# Antibody variants against a Streptomyces family I36 peptidase inhibitor

A tryptophan, presented on a strand among other aromatic and polar residues, marked the site examined here on a peptidase inhibitor family I36 protein from Streptomyces. All structures and binding outcomes below were computed, and none came from an assay.

Target sequence: MTENHGRSRRTWVRGMVAVATGFSAALTMASTAGAATHSAGTAAKVAASCPYEYFCAYPGRNFTGTPILMYRCVEREIPWTSVGSWINNQTPGTSAQFRSSDHVTRWRDGGAYSWDTDADWSWVYWVKPC

Starting antibody Fv: VH: QVQLQESGPGLVKPSETLSLTCTVSGFSVSDLNLHWVRQAPGKGLEWLGVILIGGLIFYNTPFTSRLTISVDTSKNQFSLKLSSVTAADTAVYYCARLLSNALDHWGQGTLVTVSS VL: EIVLTQSPDFQSVTPKEKVTITCRASQSVYRKLHWYQQKPDQSPKLLIKHASTLESGIPSRFSGSGSGTDFTLTINSLEAEDAATYYCQQSGDDPWTFGQGTKLEIK

Backbone model:
């Protein structure tokens, strides 16, 4: 379906910021106030954290793991390469662009409201939520 | 192995509220993406709405004013309420699981007749 | 909303024949098109997902093809147990919609 380009994500300077070292994401990944989904009912609250007007990218299948919440129509990095998931809970009809390492849009979702329980992040380096 | 079983009253009067329950076995209802789909007698399938893992609910647009989808985690149940019913709401109602982007497991269905 | 139009509505078929059912979407759904089989008095059963991926446990005589707006379900060498109504369903846009169905009967 998609091509394997740019498998050097691990050598990325940004990857060195050690997103893997725990909850640095909130602080370093622009864990904005609007994105601060917290621990009351931890797993359920994280999964329920895709607010209206957002596109949400998840590192795990079935909307699991700490998502990247995207409100503004600007390109955002996807730091994962495994199978994950996403929810498009943006304004109706707004589609997201899925881009390879060269910033070329290779796929668009069908628009809000849509979702994917088993998204292949291995080729997706960037998402622009519009 | 997931098992889904719909239950409800079978007969509902016009203008009243249709209430259905899908009892989930083998998994917690909170770990599943669950849909309601209906089928009028002799007709095709119509998608009604979904609850995604994490609690987001989306409804098919014509039903947004009449349809309520909910879960009860203590009873492991997924439910539907459809208000102001008419004969056009007579159908077999199914609950179904979304896995790998498709509806891979369906309940047996329950017939609801709206009789004037 | 995306309308899915199946063809034919009904077909009477002799066992061992090849059967082709088409589904046309009113706008592109890419590959987000799925096929279900429904036997009389039974729930729908997933056959094919993402246009062409055969669901586990489904016989290999079933196959799917297409992308965008035009999709085909093929049953190669029909068996008597394949008498059913077949539905396409799209998950590319809200709301999710189904085709009107294609009923296959065995002669």
């Amino acid at each position: 379906m998609t091509e394997n380009h740019g498998r050097s994500r691990r050598t990325w300077v940004r990857g060195m910021v050690a997103v893997a070292t725990g909850f640095s994401a909130a602080l370093t990944m622009a864990s904005t106030a609007g994105a601060a989904t917290h621990s009351a009912g931890t797993a359920a609250k994280v999964a329920a954290s895709c607010p209206y007007e957002y596109f949400c990218a998840y590192p795990g299948r079935n909307f699991t793991g700490t998502p990247i919440l995207m409100y503004r129509c600007v390109e955002r990095e996807i730091p994962w390469t495994s199978v994950g998931s996403w929810i498009n809970n943006q304004t109706p009809g707004t589609s997201a662009q899925f881009r390879s390492s060269d910033h070329v849009t290779r796929w668009r979702d069908g628009g809000a409201y849509s979702w994917d329980t088993d998204a292949d992040w291995s080729w997706v380096y960037w998402v622009k939520p519009c | 192995q997931v098992q889904l079983q719909e239950s409800g009253p079978g007969l509902v009067k016009p203008s009243e509220t249709l209430s259905l329950t899908c009892t989930v076995s083998g998994f917690s209802v909170s770990d599943l993406n669950l849909h309601w789909v209906r089928q009028a007698p002799g007709k095709g399938l119509e998608w009604l709405g979904v609850i995604l893992i994490g609690g987001l609910i989306f409804y098919n647009t014509p039903f947004t004013s009449r349809l309520t989808i909910s879960v009860d985690t203590s009873k492991n149940q997924f439910s539907l309420k459809l208000s102001s019913v008419t004969a056009a709401d007579t159908a077999v109602y199914y609950c179904a699981r979304l896995l790998s982007n498709a509806l891979d497991h369906w309940g047996q269905g329950t017939l609801v007749t709206v009789s004037s | 909303e995306i309308v899915l139009t199946q063809s034919p509505d009904f077909q009477s078929v002799t066992p061992k024949e090849k059967v082709t059912i088409t589904c046309r979407a009113s706008q592109s759904v890419y590959r987000k098109l799925h096929w279900y089989q429904q036997k009389p008095d039974q729930s729908p059963k997933l056959l094919i997902k993402h246009a062409s991926t055969l669901e586990s446990g489904i016989p290999s005589r079933f196959s799917g093809s297409g992308s965008g707006t035009d999709f085909t379900l093929t049953i190669n060498s029909l068996e008597a147990e394949d008498a059913a109504t077949y539905y396409c369903q799209q998950s590319g846009d809200d709301p999710w919609t189904f085709g009107q169905g294609t009923k296959l009967e065995i002669k």

Residues were numbered sequentially along each chain, without an antibody numbering scheme. In the starting model the tryptophan, target W115, was surrounded by heavy-chain W47, V50, L52, F58 and L98 and light-chain W96. Each round was made from, and compared with, the best design so far, termed the template.

## 1. Heavy-chain L52F

The binder was changed by heavy-chain L52F, and a large impairment of predicted binding followed. This CDR-H2 leucine had nestled against target F63, I87 and W115. The variant could not be placed reliably, perhaps because the rigid ring was too bulky for that space. The starting design remained the template.

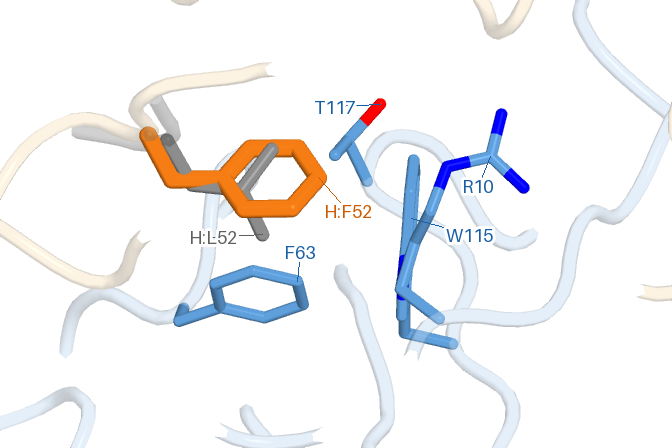
Heavy-chain L52F, with the old binder laid onto the new pose, showing the old side chain in gray, the new in orange and target R10, F63, W115 and T117 in blue. In every panel, a dashed line is a polar contact in that particular model; only those that persist from model to model count as bonds in the text.

## 2. Heavy-chain F58L/L99N

Heavy-chain F58L/L99N, compared with the template, produced far looser predicted binding. F58 in CDR-H2 had covered target N89, Y113 and W115, whereas L99 in CDR-H3 had only grazed target N62 and T117. No dependable pose emerged, so both mutations were dropped with their separate effects unresolved.

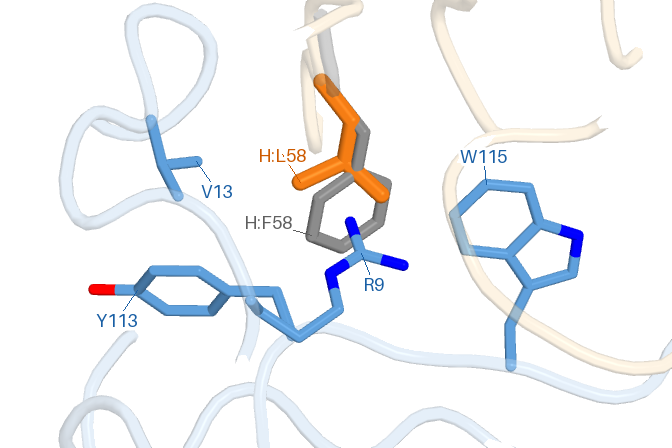
Heavy-chain F58L near target R9, V13, Y113 and W115, with the old binder laid onto the new pose.

## 3. Heavy-chain F58M

For the heavy-chain F58M variant, computed affinity declined sharply. Its placement was uncertain, and it was not kept. Methionine is hydrophobic but flexible, and probably could not replace the flat face that phenylalanine had offered target N89, Y113 and W115.

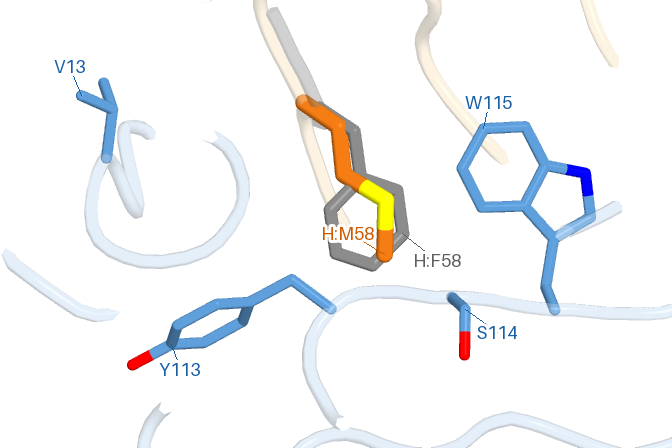
Heavy-chain F58M near target V13, Y113, S114 and W115, with the old binder laid onto the new pose.

## 4. Heavy-chain F58P

Heavy-chain F58P was introduced, and predicted binding was severely impaired. Again the model settled on no reliable pose. Proline removed the ring that had met target Y113 and W115, and may also have distorted the CDR-H2 backbone. Phenylalanine was retained.

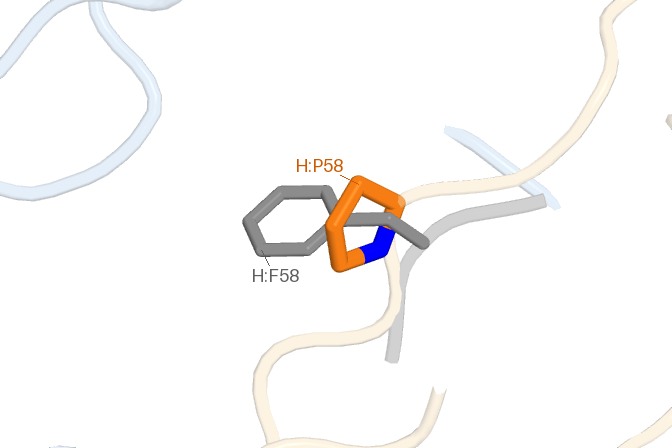
Heavy-chain F58P, with the old binder laid onto the new pose.

## 5. Light-chain D93V

Light-chain D93V gave tighter predicted binding than the template. The CDR-L3 aspartate had scarcely reached target G110, while valine rested against it. Glycine leaves the loop backbone accessible, and a small nonpolar group plausibly suited that surface better than a carboxylate, which is costly to strip of water. This variant became the template.

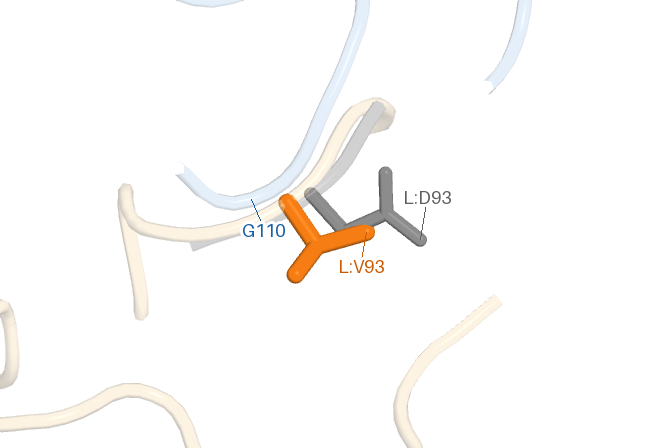
Light-chain D93V beside target G110.

## 6. Light-chain W96V

For light-chain W96V, modelled affinity held about steady. Both side chains at this CDR-L3 position contacted target W115, suggesting that a smaller hydrophobic group could serve on this side of the target ring. The template kept its tryptophan.

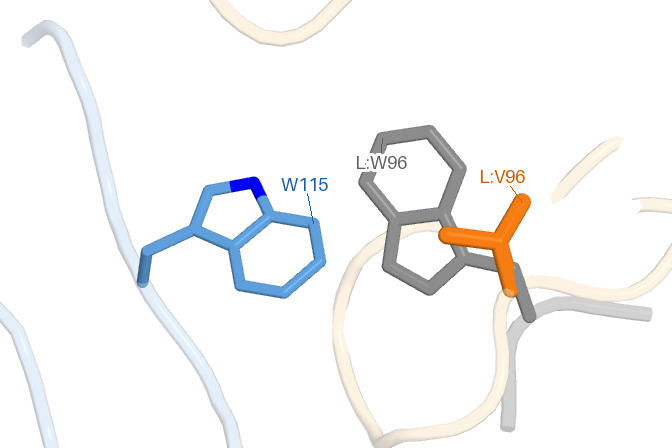
Light-chain W96V beside target W115.

## 7. Heavy-chain N33I

The template received heavy-chain N33I, and the predicted result was a major loss of binding. The CDR-H1 asparagine had hydrogen-bonded to target N62, and the variant had no trustworthy pose. Either the loss of polarity or the branched shape of isoleucine could have been responsible. The mutation was discarded.

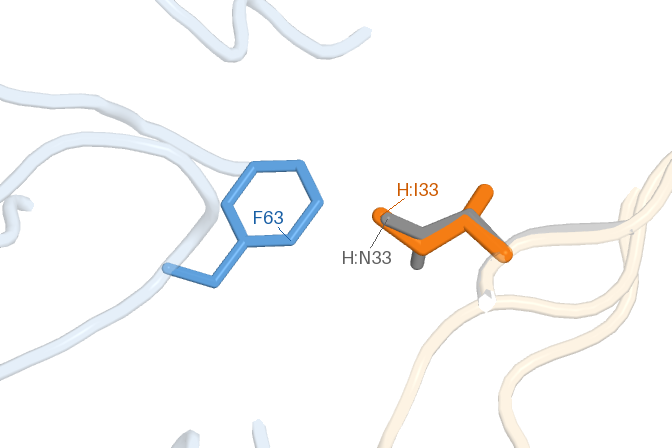
Heavy-chain N33I near target F63, with the old binder laid onto the new pose.

## 8. Light-chain G92S

Relative to the template, light-chain G92S produced tighter computed binding. Like glycine, the CDR-L3 serine only brushed target G110 and S114, but nearby light-chain D94 gained a hydrogen bond to the backbone of target Y113. The benefit may therefore have been indirect, with the loop steadied by the loss of a flexible glycine. The mutation was carried forward.

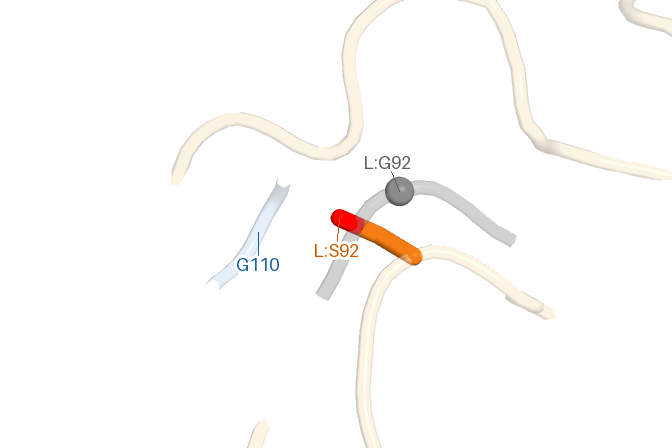
Light-chain G92S beside target G110.

## 9. Heavy-chain L52F

For heavy-chain L52F, now on the updated template, predicted affinity fell steeply. Phenylalanine met the same target residues as leucine, F63, I87 and W115, but the pose moved. Heavy-chain N33 gained contact with target F63, and heavy-chain S100 a backbone hydrogen bond to target T117. Meanwhile, heavy-chain I53 lost its packing against target N62, and light-chain D94 its bond to the target Y113 backbone. The ring apparently fitted only at the expense of other contacts, and leucine stayed.

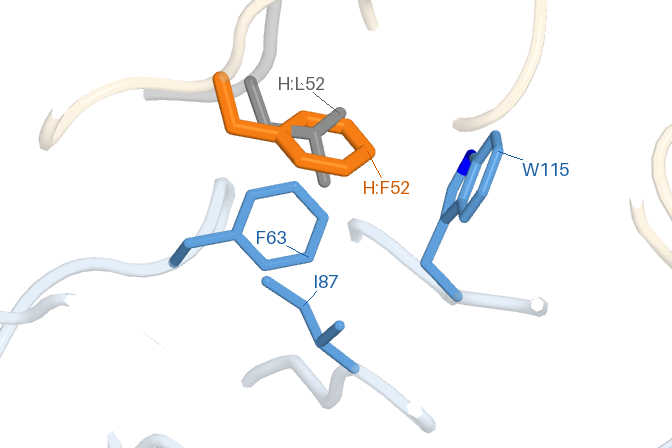
Heavy-chain L52F among target F63, I87 and W115.

## 10. Light-chain S92F

The binder was altered by light-chain S92F, and predicted binding was enhanced. Where serine had made only glancing contacts, phenylalanine lay against target W107, D109 and G110 in a shifted pose. Its ring probably helped by spanning the gap to the target tryptophan and the adjoining loop. This variant became the template.

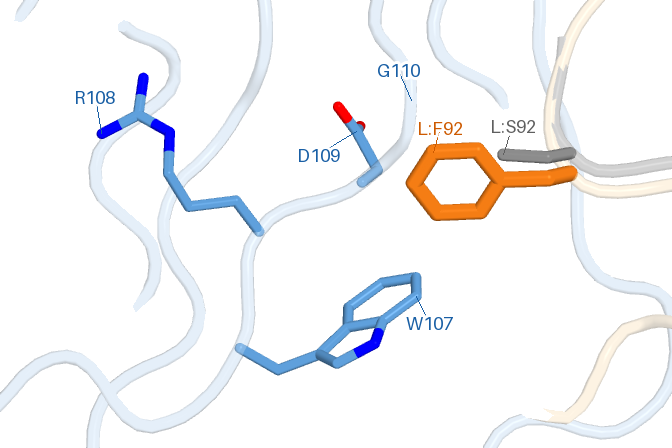
Light-chain S92F beside target W107, R108, D109 and G110.

## 11. Heavy-chain S100H

Heavy-chain S100H, set against the template, produced roughly equivalent predicted binding. In this template the CDR-H3 serine lightly touched target T117 and D118, whereas histidine formed a hydrogen bond to D118. That bond may have done little more than replace bonds to water. Serine was retained.

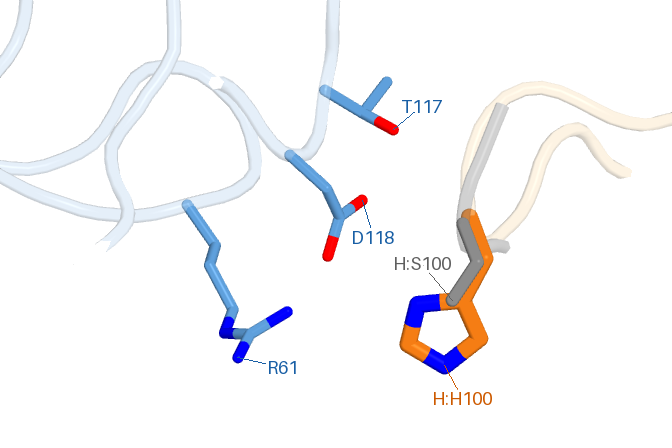
Heavy-chain S100H near target R61, T117 and D118.

## 12. Light-chain F92Q

For the light-chain F92Q variant, computed affinity declined. The pose shifted, and glutamine kept the contact with target G110 but lost those with W107 and D109. This supported the inference that the broad aromatic surface mattered, and phenylalanine stayed.

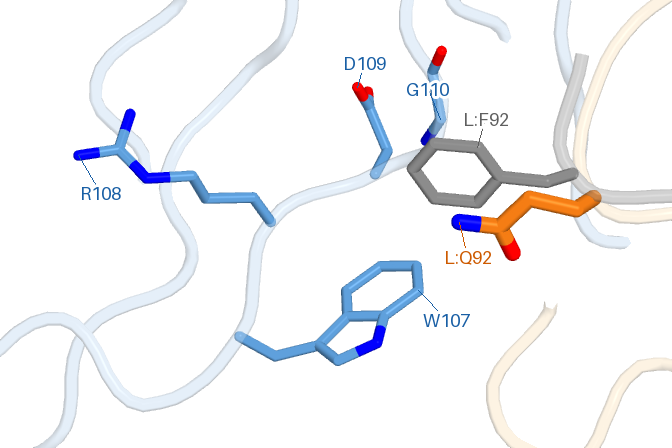
Light-chain F92Q near target W107, R108, D109 and G110.

## 13. Heavy-chain Y59N

Heavy-chain Y59N was introduced, with essentially no net effect on predicted binding. Although the pose moved, neither side chain at this CDR-H2 position engaged the target consistently, which likely explained the tolerance. The template was unchanged.

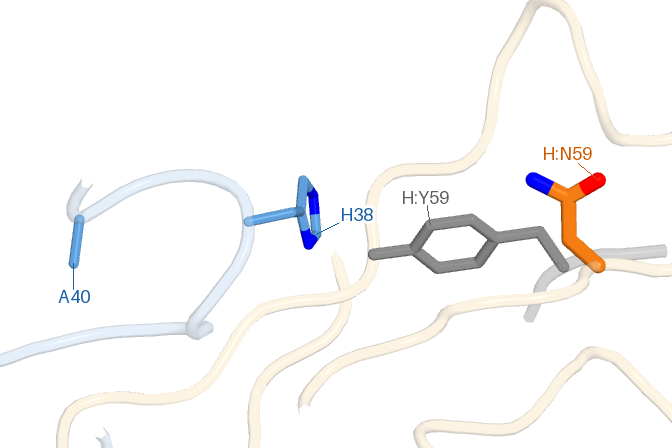
Heavy-chain Y59N near target H38 and A40.

## 14. Heavy-chain I57T

Heavy-chain I57T gave modelled binding comparable to the template's. The CDR-H2 isoleucine had skimmed target T42, and threonine made no lasting contact, so that marginal interaction seemed to contribute little. The mutation was not adopted.

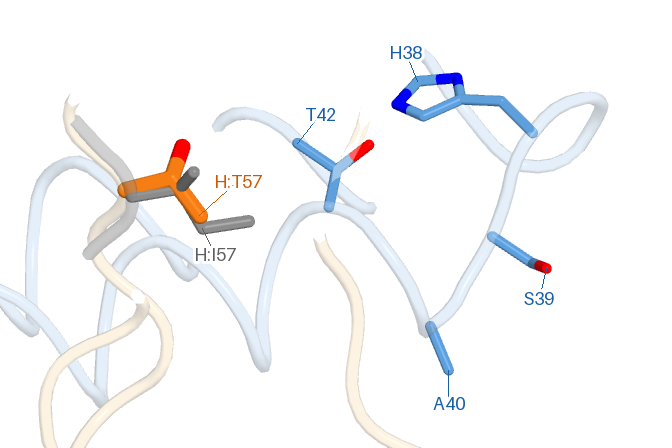
Heavy-chain I57T near target H38, S39, A40 and T42.

## 15. Heavy-chain L98E/light-chain Y30S

For the heavy-chain L98E/light-chain Y30S variant, predicted affinity improved. The template's CDR-H3 leucine had leaned on target T117, while glutamate both contacted and hydrogen-bonded to target W115. In CDR-L1, serine preserved the tyrosine's contact with target W107 and added a hydrogen bond to it. Tryptophan carries a ring NH, so a well-placed acceptor could have suited either site, but neither mutation was tested alone.

The pose also shifted, bringing heavy-chain I53 against target F63. Heavy-chain N33 lost its hydrogen bond to target N62, heavy-chain W47 its contact with target W115, and heavy-chain N101 a backbone hydrogen bond to target T117. Both mutations were carried forward.

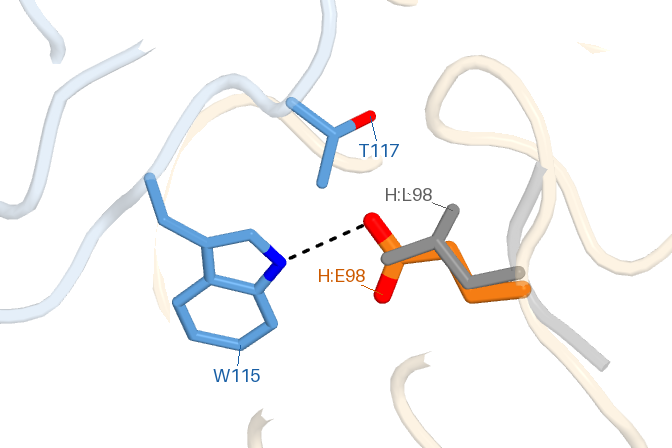
Heavy-chain L98E beside target W115 and T117.

## 16. Light-chain R31S

The binder was changed by light-chain R31S, and predicted binding remained much the same. The pose moved, but neither residue at this CDR-L1 position held a contact with the target, suggesting that the charge was dispensable. The template was kept.

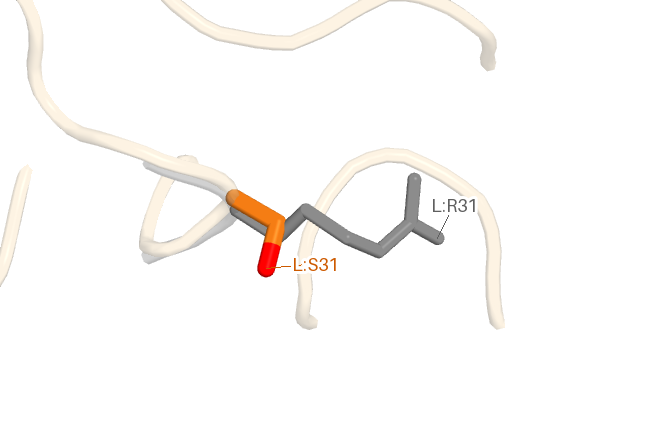
Close-up of light-chain R31S.

## Final design and predicted preferences

The best design came from round 15 and carried heavy-chain L98E and light-chain Y30S/G92F/D93V relative to the start. Its predicted binding was far better than the starting design's, and its interface was modelled with confidence.

Final sequences: VH: QVQLQESGPGLVKPSETLSLTCTVSGFSVSDLNLHWVRQAPGKGLEWLGVILIGGLIFYNTPFTSRLTISVDTSKNQFSLKLSSVTAADTAVYYCARELSNALDHWGQGTLVTVSS VL: EIVLTQSPDFQSVTPKEKVTITCRASQSVSRKLHWYQQKPDQSPKLLIKHASTLESGIPSRFSGSGSGTDFTLTINSLEAEDAATYYCQQSFVDPWTFGQGTKLEIK

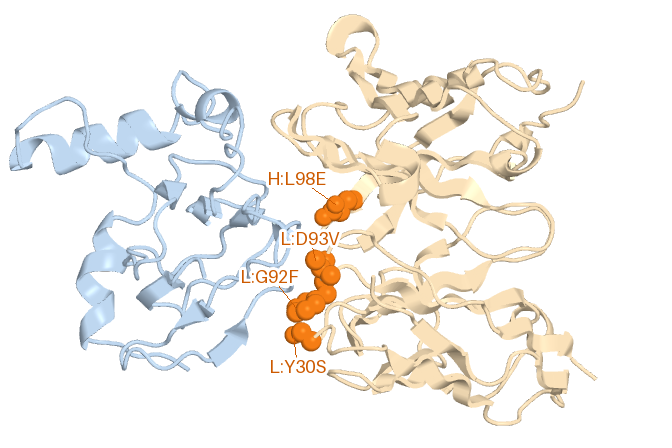
The final complex, with the target in pale blue, the binder in pale orange and side chains differing from the start as orange spheres.

The predictions favored a closely fitted hydrophobic surround for target W115 and neighboring F63, I87 and Y113, supplied by heavy-chain V50, L52, I53, L56 and F58. Heavy-chain position 52 preferred leucine to phenylalanine, and position 58 preferred its aromatic ring to every replacement tried. Light-chain position 96 accepted tryptophan or valine.

Along target W107 to G110, the models favored an aromatic residue at light-chain position 92 and a small nonpolar one at 93. Hydrogen-bond partners for the two target tryptophans, heavy-chain E98 and light-chain S30, were favored as a pair. The final model also had polar contacts from heavy-chain S100 and N101 to target D116 through D118, a salt bridge from light-chain K32 to target D116, and bonds from light-chain D94 to the target Y113 backbone. Of these four binder positions, only heavy-chain 100 was varied.

The predictions argued against extra bulk at heavy-chain position 52, loss of the ring at 58, and isoleucine at 33, even though the asparagine's hydrogen bond there was absent from the final model. Little was expected from histidine at heavy-chain position 100 or from the peripheral mutations at heavy-chain 57 and 59 and light-chain 31.